The target, a bacterial sequence annotated as biotin carboxylase and possibly one domain of it, is: MSETIQSDMGANVWKILVAPGDRVEEESTLMILEAMKMEIPILAEDAGTVVAVHVAEGDSVASGQPLVEFETA

The starting binder, an antibody Fv, is: VH: EVQLVQSGAEVKKPGESLKISCKGSGYSFILRSHGWVRQMPGKGLEWMGIINPVFSVTRYSPSFQGQVTISADKSITTAYLQWSSLKASDTAMYYCARDISLGTGMGFKLWGQGTLVTVSS VL: DIVMTQTPLSSPVTLGQPASISCRSSQSVQQSNGFNRLSWLQQRPGQPPRLLIYEASNRKSGVPDRFSGSGAGTDFTLKISRVEAEDVGVYYCMQTLKDPWTFGGGTKVEIK

Predicted structure:
């Protein structure tokens, strides 16, 4: 089953910690966004395998914008 | 284990204050928003509001703005709902729930067991 | 406020038969990127609500595959392909696109 993780807010993509094919566990950090001078980790809600990363480091993202898609068990 | 545990049932009189709690465990509390939902006896669900603990920003339904206070204490991973002066019409079941993320509303994935508040008239 | 209208209000179903619940919103709950801020919740008798479906069609982990969600914009459907005794309860749709977040009035599913 496919899941898409979206940004909660307008932010800049500071670091991406995963790539397509990576297995992640629940609560794993997928990337770090920067907003209002704060680093905001984006966490996996469920264990799964990364299918796609829709953004690149340095991108600006809007609230609701897709970040990572992955296949859950 | 990942869970929300709410404080126990309350029996109160009109005019009394009350603060009920919702403790989150097994996940990164500060990186998730927590909301409160009212269910009056025999009725459906009503969204009361939600708190983003990263920025300590609270949003309220207009129906509850000024009627309750939603807060959180990050150090003990606990969200709160409080009344300064209860009314008999506040008699209801109150649920806390955790949004999947910081409050963009992808879904209330995790729910507490509920706190029954009874306010005798 | 976005008004969420569910039909039917009550759905008595023979064990093992399908059930279908409709949710219609007064405004689109679809984001500009195509994703829908629409969830389905189940509340069994005496229990808190639990999430079944989020973003209109994504089944939460651990929810049986007999539950499926579909639809977009203003019209959404929850289907239970084969109703089991444990599926008795009230089902709510919920929109989370605009404040205040709002629920449908609920659909009671029961075995007849």
């Amino acid at each position: 089953m496919s899941e898409t993780i979206q940004s909660d807010m307008g932010a800049n993509v500071w670091k991406i910690l995963v790539a397509p094919g990576d297995r992640v566990e629940e609560e794993s950090t997928l990337m770090i966004l920067e907003a209002m001078k704060m680093e905001i980790p984006i966490l996996a809600e469920d264990a799964g395998t990364v299918v796609a990363v829709h953004v690149a480091e340095g991108d600006s993202v809007a609230s609701g914008q897709p970040l990572v898609e992955f296949e859950t068990a | 284990e990942v869970q929300l545990v709410q404080s126990g049932a309350e029996v109160k009189k009109p005019g009394e204050s009350l603060k009920i709690s919702c403790k989150g465990s097994g996940y990164s509390f500060i990186l998730r928003s927590h909301g409160w939902v009212r269910q009056m006896p025999g009725k459906g669900l009503e969204w009361m509001g939600i708190i983003n603990p990263v920025f300590s920003v609270t949003r309220y339904s207009p129906s509850f703005q000024g009627q309750v206070t939603i807060s959180a204490d990050k150090s003990i991973t606990t969200a709160y709902l409080q009344w300064s002066s209860l009314k008999a019409s506040d008699t209801a079941m109150y649920y806390c729930a955790r949004d999947i993320s910081l409050g963009t509303g992808m879904g209330f994935k995790l729910w507490g067991q509920g706190t029954l508040v009874t306010v005798s008239s | 406020d976005i008004v969420m209208t569910q039909t039917p209000l009550s759905s008595p179903v023979t064990l093992g038969q399908p059930a279908s619940i409709s949710c219609r919103s007064s405004q689109s709950v679809q984001q500009s990127n195509g994703f829908n801020r629409l969830s389905w919740l189940q509340q069994r008798p005496g229990q808190p609500p639990r999430l079944l479906i989020y973003e209109a069609s994504n089944r939460k982990s651990g929810v049986p595959d007999r539950f499926s969600g579909s639809g977009a914009g203003t019209d959404f459907t929850l289907k239970i392909s084969r109703v089991e005794a444990e599926d008795v309860g009230v089902y709510y749709c919920m929109q989370t696109l605009k404040d205040p977040w709002t629920f449908g009035g609920g659909t009671k599913v029961e075995i007849k």

Binder residues are marked HC (heavy chain) or LC (light chain) and numbered sequentially along each chain; unmarked residues belong to the target. Every structure, and every gain, loss or tie in binding, is computed rather than measured.

The heavy chain faces the acidic Asp8, Glu27, Glu45 and Asp46, together with a hydrophobic surface formed by Met9, Met36, Met38, Ile40, Pro41 and Leu43. The light chain meets the N-terminal strand, from Met1 to Gln6, and the loop around Gly64. Each candidate is built from and compared with the best design so far, called the template.

Predicted affinity following HC L102H turns out essentially unchanged, and the template stands. In CDR-H3, HC Leu102 rests against Asp8 and makes a backbone hydrogen bond to it. Histidine keeps the packing and loses the bond, at no evident cost.

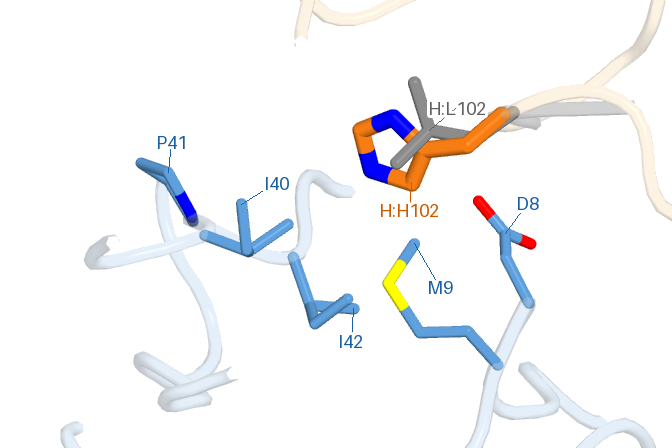
HC L102H near Asp8, Met9 and Ile40, with the old side chain gray, the new one orange and target residues blue. Dashes in these pictures mark polar contacts in a single prediction; the text follows the consensus of the predictions, so the two can differ.

The modelled affinity of the variant combining HC R98S, HC I100V and LC Q31R comes out behind the template's. In the template, HC Arg98 forms a salt bridge with Glu45, HC Ile100 lies against that glutamate, and LC Gln31 grazes Gln6 and Gly64. The variant cannot be placed reliably, so its contacts are unknown. Losing the charge pair is a plausible cause, but no mutation is isolated.

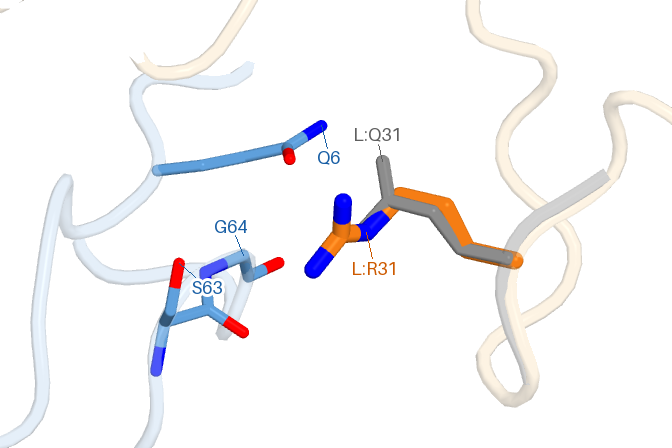
LC Q31R near Gln6, Ser63 and Gly64, with the variant laid onto the template's pose.

A mutation is made in CDR-H1: HC L31F. The predicted outcome for binding is an improvement, and this candidate becomes the template. Leucine touches Pro41 and Leu43, whereas phenylalanine lies against Ile40 and Pro41. The broad ring probably fits this nonpolar stretch of strand better.

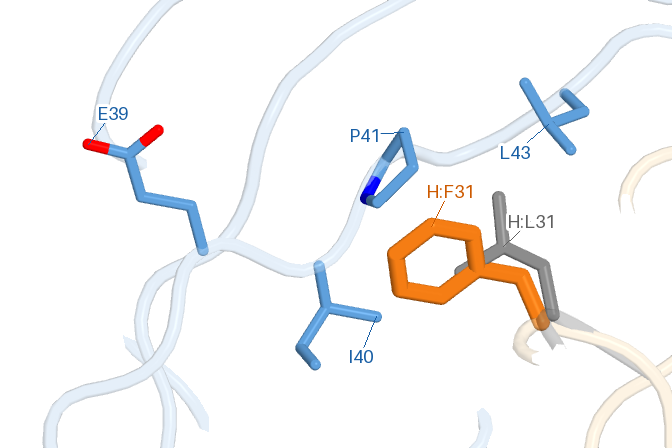
HC L31F beside Ile40, Pro41 and Leu43.

With LC N33Y, the modelled interaction is greatly reinforced, and the mutation is carried forward. The CDR-L1 asparagine hydrogen-bonds to the Gly64 backbone; tyrosine instead spreads across Ala62, Gly64, Gln65 and Pro66 and hydrogen-bonds to Gln65. Nearby, LC Gln31 shifts its hydrogen bond from Gln6 to the Gly64 backbone, and LC Glu55 gains one to Gln6. Covering the loop while retaining a polar group seems to be the advantage.

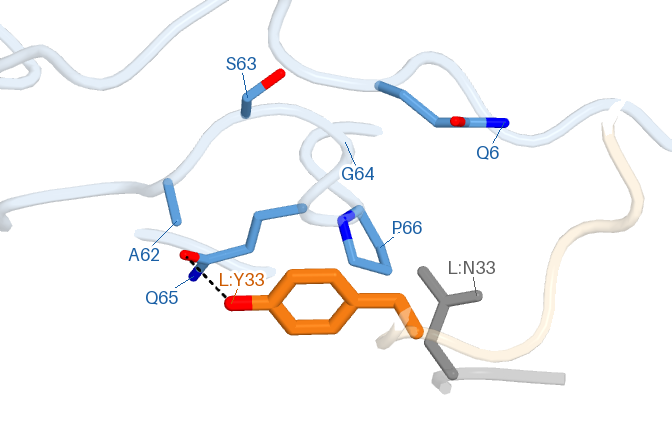
LC N33Y beside the loop from Ala62 to Pro66.

Computed affinity following LC L97F turns out about the same, so leucine stays. Neither side chain at this CDR-L3 position makes lasting contact with the target, leaving the added ring without a partner.

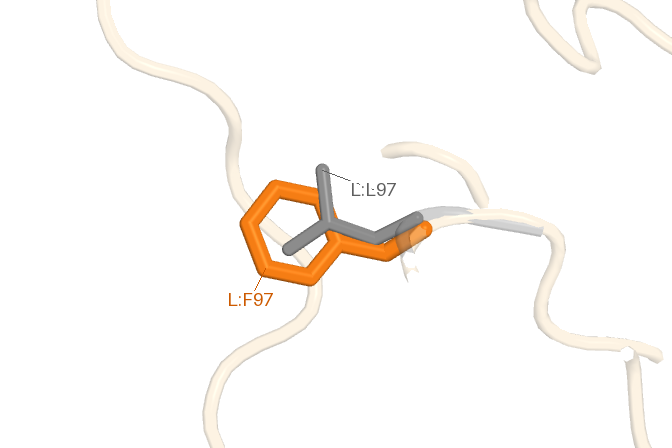
LC L97F, with no target residue close enough to be drawn.

The predicted affinity of the HC R98L variant, set against the template, comes out behind. Leucine cannot replace the CDR-H3 salt bridge to Glu45, and hydrogen bonds from HC Ser28 to Glu27, HC Ser101 to Asp8 and HC Lys109 to the Glu45 backbone also disappear. HC Tyr27 now touches Glu27, and HC Lys109 pairs with Glu26 and Glu27, apparently without making up the loss. Arginine stays.

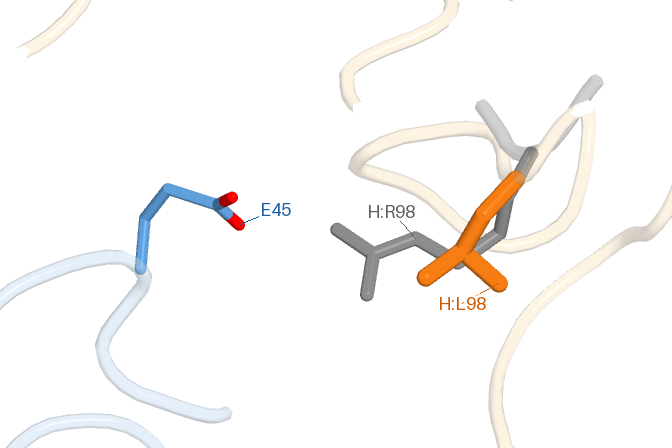
HC R98L opposite Glu45.

A mutation is made in CDR-H3: HC T104S. The expected outcome for binding is no appreciable change, and the template stands. Threonine leans on Asp8; serine does so too and adds backbone and side-chain hydrogen bonds. However, HC Asp99 now sits close to Asp8, and repulsion between them may offset the new bonds.

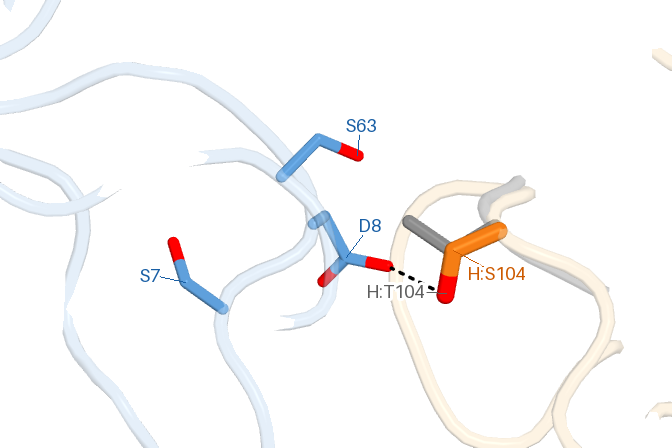
HC T104S near Ser7, Asp8 and Ser63.

With HC S28R, the predicted strength of the interaction is undisturbed, and serine is retained. The CDR-H1 serine already hydrogen-bonds to Glu27. Arginine adds a salt bridge there, a hydrogen bond to Thr29 and contact with Leu43, while HC Phe31 loses its hold on Ile40. That loss, or the cost of ordering a long side chain, may cancel the gains.

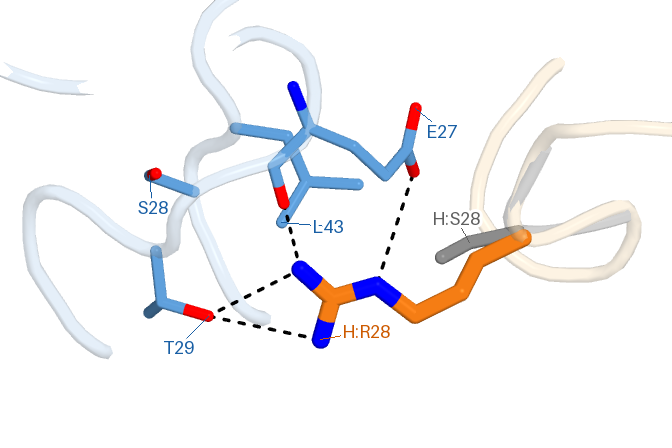
HC S28R near Glu27, Thr29 and Leu43.

Modelled affinity following HC R98K turns out much the same, leaving the template in place. Lysine preserves the salt bridge to Glu45. Read alongside the leucine variant, this suggests that positive charge matters here more than arginine's particular shape.

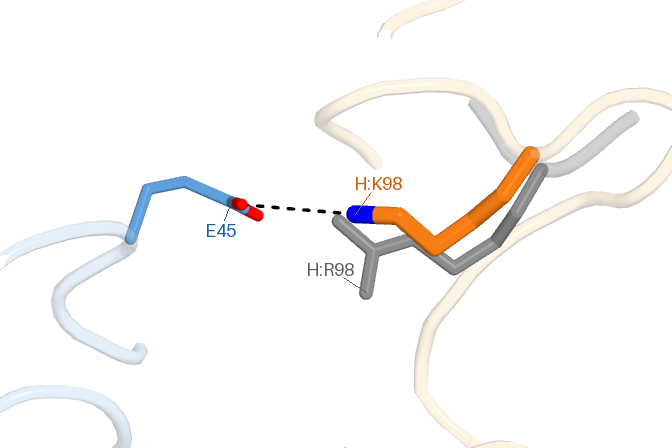
HC R98K opposite Glu45.

The computed affinity of the HC S101E variant comes out behind the template's, and the mutation is dropped. The CDR-H3 serine hydrogen-bonds to Asp8. Glutamate reaches the Gln6 backbone instead, but also presses a negative charge close to Asp8, which probably costs more than the new hydrogen bond returns.

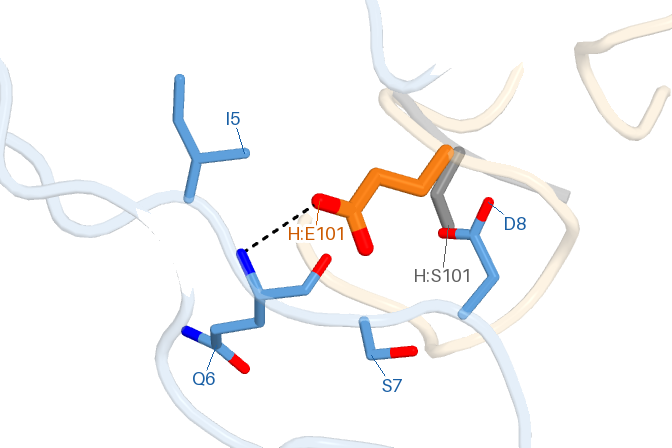
HC S101E near Gln6 and Asp8.

A mutation is made in CDR-L1: LC Q31A. The predicted outcome for binding is no real change, and glutamine stays. Alanine gives up the hydrogen bond to the Gly64 backbone and offers no replacement, so that bond appears to contribute little.

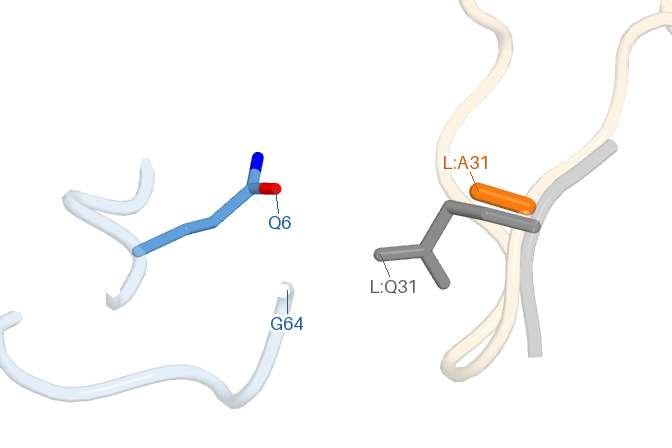
LC Q31A near Gln6 and Gly64.

With HC F31H, LC Q31R and LC R59Y together, the modelled interaction is severely undermined, and none is kept. HC His31 retains Pro41 but loses Ile40, and HC Ser28 loses a hydrogen bond to Glu27. LC Arg31 bonds to Ser63 in place of Gly64, while LC Tyr59 settles against Met1, which arginine only brushes. A smaller, more polar ring on the hydrophobic strand could be responsible, but the effects cannot be separated.

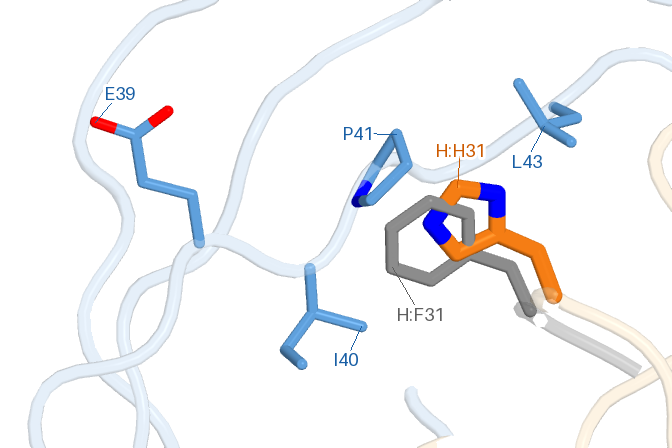
HC F31H beside Ile40, Pro41 and Leu43.

Predicted affinity following LC Y33L turns out far lower, so tyrosine stays. Leucine touches only Gln65, giving up the hydrogen bond there and the contacts with Ala62, Gly64 and Pro66. Hydrophobicity alone seems insufficient; this loop probably rewards tyrosine's flat face, reach and hydroxyl.

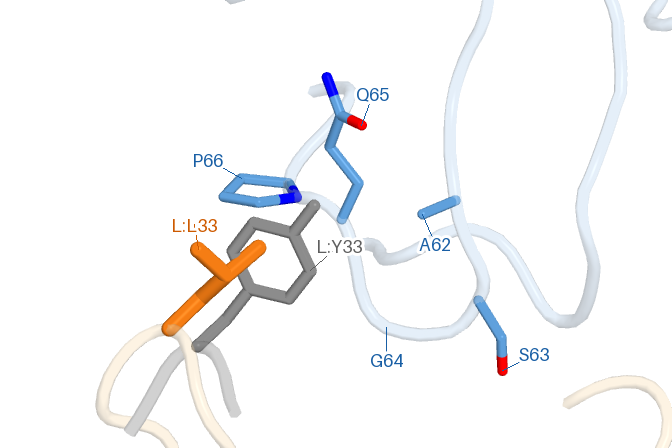
LC Y33L beside the loop from Ala62 to Pro66.

The expected affinity of the HC M106H variant, set against the template, comes out even, and methionine is retained. Both side chains lie against Gln6 from CDR-H3, so histidine appears simply to reproduce the existing contact.

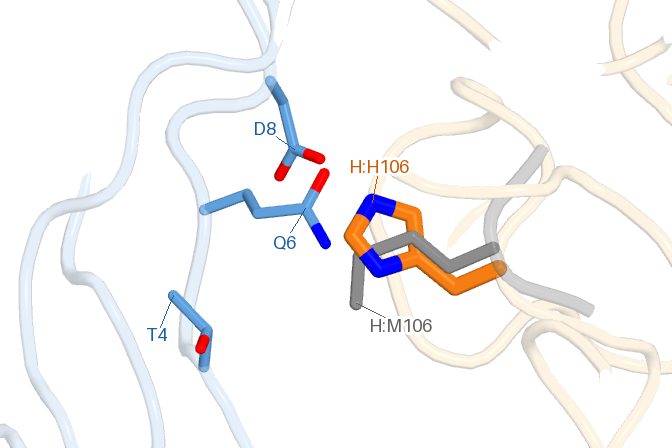
HC M106H near Thr4, Gln6 and Asp8.

A mutation is made in CDR-H1: HC R32G. The predicted outcome for binding is a steep decline, and the template stands. Arginine forms salt bridges with Glu27 and Glu45 and rests on Leu43; glycine does none of this. HC Ser28 also loses its bonds to Glu27, and HC Phe55 its contact with Ile40, suggesting that the arginine helps seat the surrounding loops.

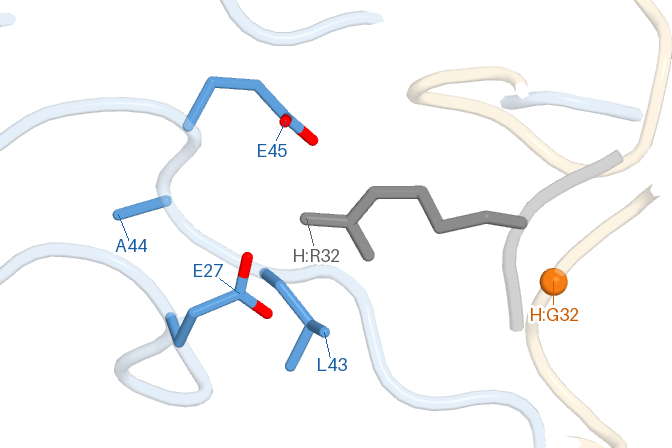
HC R32G near Glu27, Leu43 and Glu45.

With HC T104S, HC M106R and LC Q30E together, the computed interaction is reinforced, and all three enter the template. HC Ser104 again adds hydrogen bonds to Asp8. HC Arg106 trades methionine's contact with Gln6 for a salt bridge to Glu3 and a hydrogen bond to the Thr4 backbone. LC position 30 has no persistent target contact before or after. Since the serine alone is neutral, the new charge pair is an attractive explanation, although no candidate isolates it.

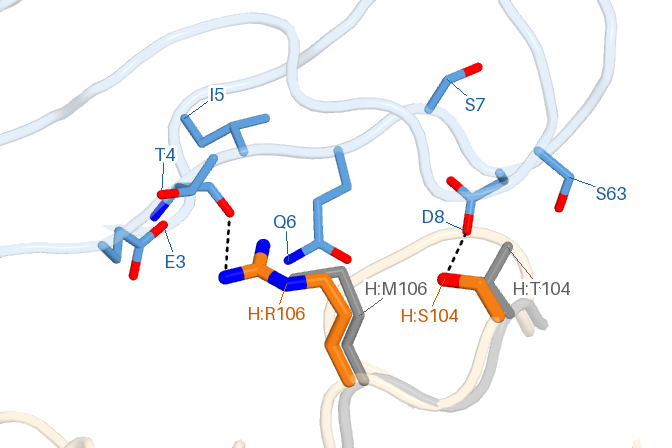
HC M106R and HC T104S near Glu3, Thr4, Gln6 and Asp8.

Modelled affinity following HC F55W turns out about the same, and phenylalanine stays. From CDR-H2 it already nestles among Met9, Met36, Met38 and Ile40. Tryptophan keeps these partners and reaches Ala35, but the smaller ring seems to cover the patch adequately.

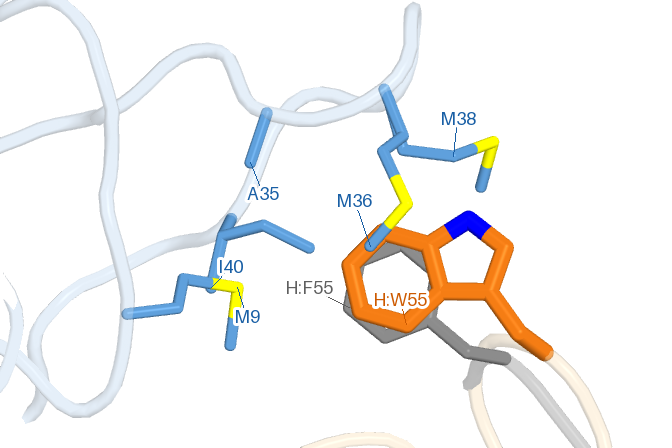
HC F55W among Met9, Ala35, Met36, Met38 and Ile40.

The predicted affinity of the LC S57A variant comes out even with the template's, and the mutation is not adopted. Neither serine nor alanine at this CDR-L2 position steadily engages the target, consistent with a dispensable hydroxyl.

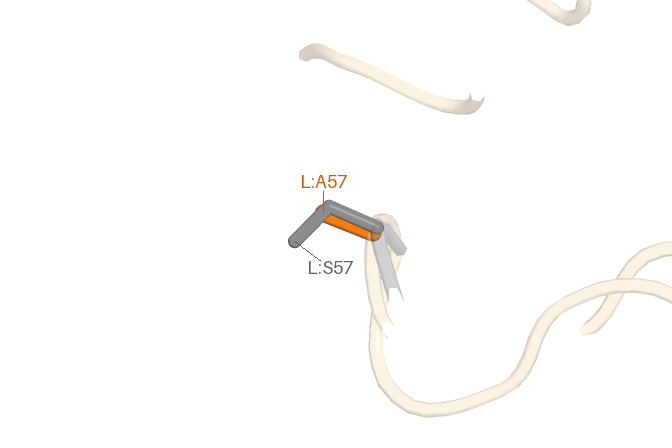
LC S57A, with no target residue close enough to be drawn.

The best design overall carries HC L31F, HC T104S, HC M106R, LC Q30E and LC N33Y. It is predicted to bind far better than the start, and its interface is modelled with confidence. Its sequence is: VH: EVQLVQSGAEVKKPGESLKISCKGSGYSFIFRSHGWVRQMPGKGLEWMGIINPVFSVTRYSPSFQGQVTISADKSITTAYLQWSSLKASDTAMYYCARDISLGSGRGFKLWGQGTLVTVSS VL: DIVMTQTPLSSPVTLGQPASISCRSSQSVEQSYGFNRLSWLQQRPGQPPRLLIYEASNRKSGVPDRFSGSGAGTDFTLKISRVEAEDVGVYYCMQTLKDPWTFGGGTKVEIK

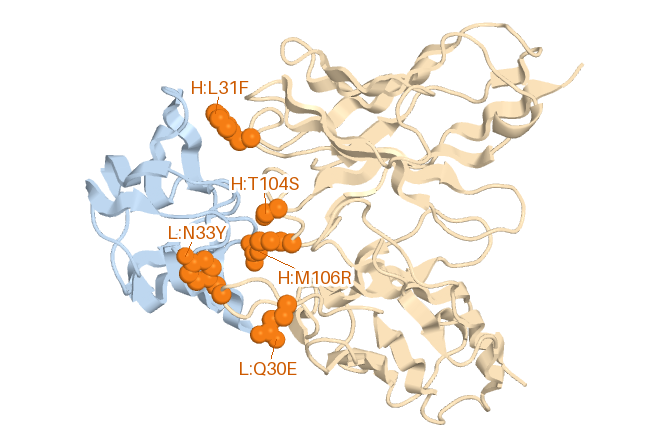
The whole final complex, with the target pale blue, the binder pale orange and the side chains that differ from the start as orange spheres.

Against this target, the predictions favor positive charge facing the acidic residues: arginine at HC 32 for Glu27 and Glu45, and arginine or lysine at HC 98 for Glu45. Arginine at HC 106, opposite Glu3, is favored as part of a combination. They also favor aromatic side chains, with tyrosine at LC 33 across Gly64 to Pro66, phenylalanine at HC 31 on Ile40 and Pro41, and either phenylalanine or tryptophan at HC 55 among the methionines. Around Asp8, small neutral hydroxyl groups fit: serine at HC 101 and serine or threonine at HC 104.

The predictions argue against stripping the charge from HC 32 or HC 98, exchanging LC Tyr33 for leucine, or placing a carboxylate beside Asp8. Single mutations that do not reach the target offer little, and added contacts do not by themselves raise the computed affinity.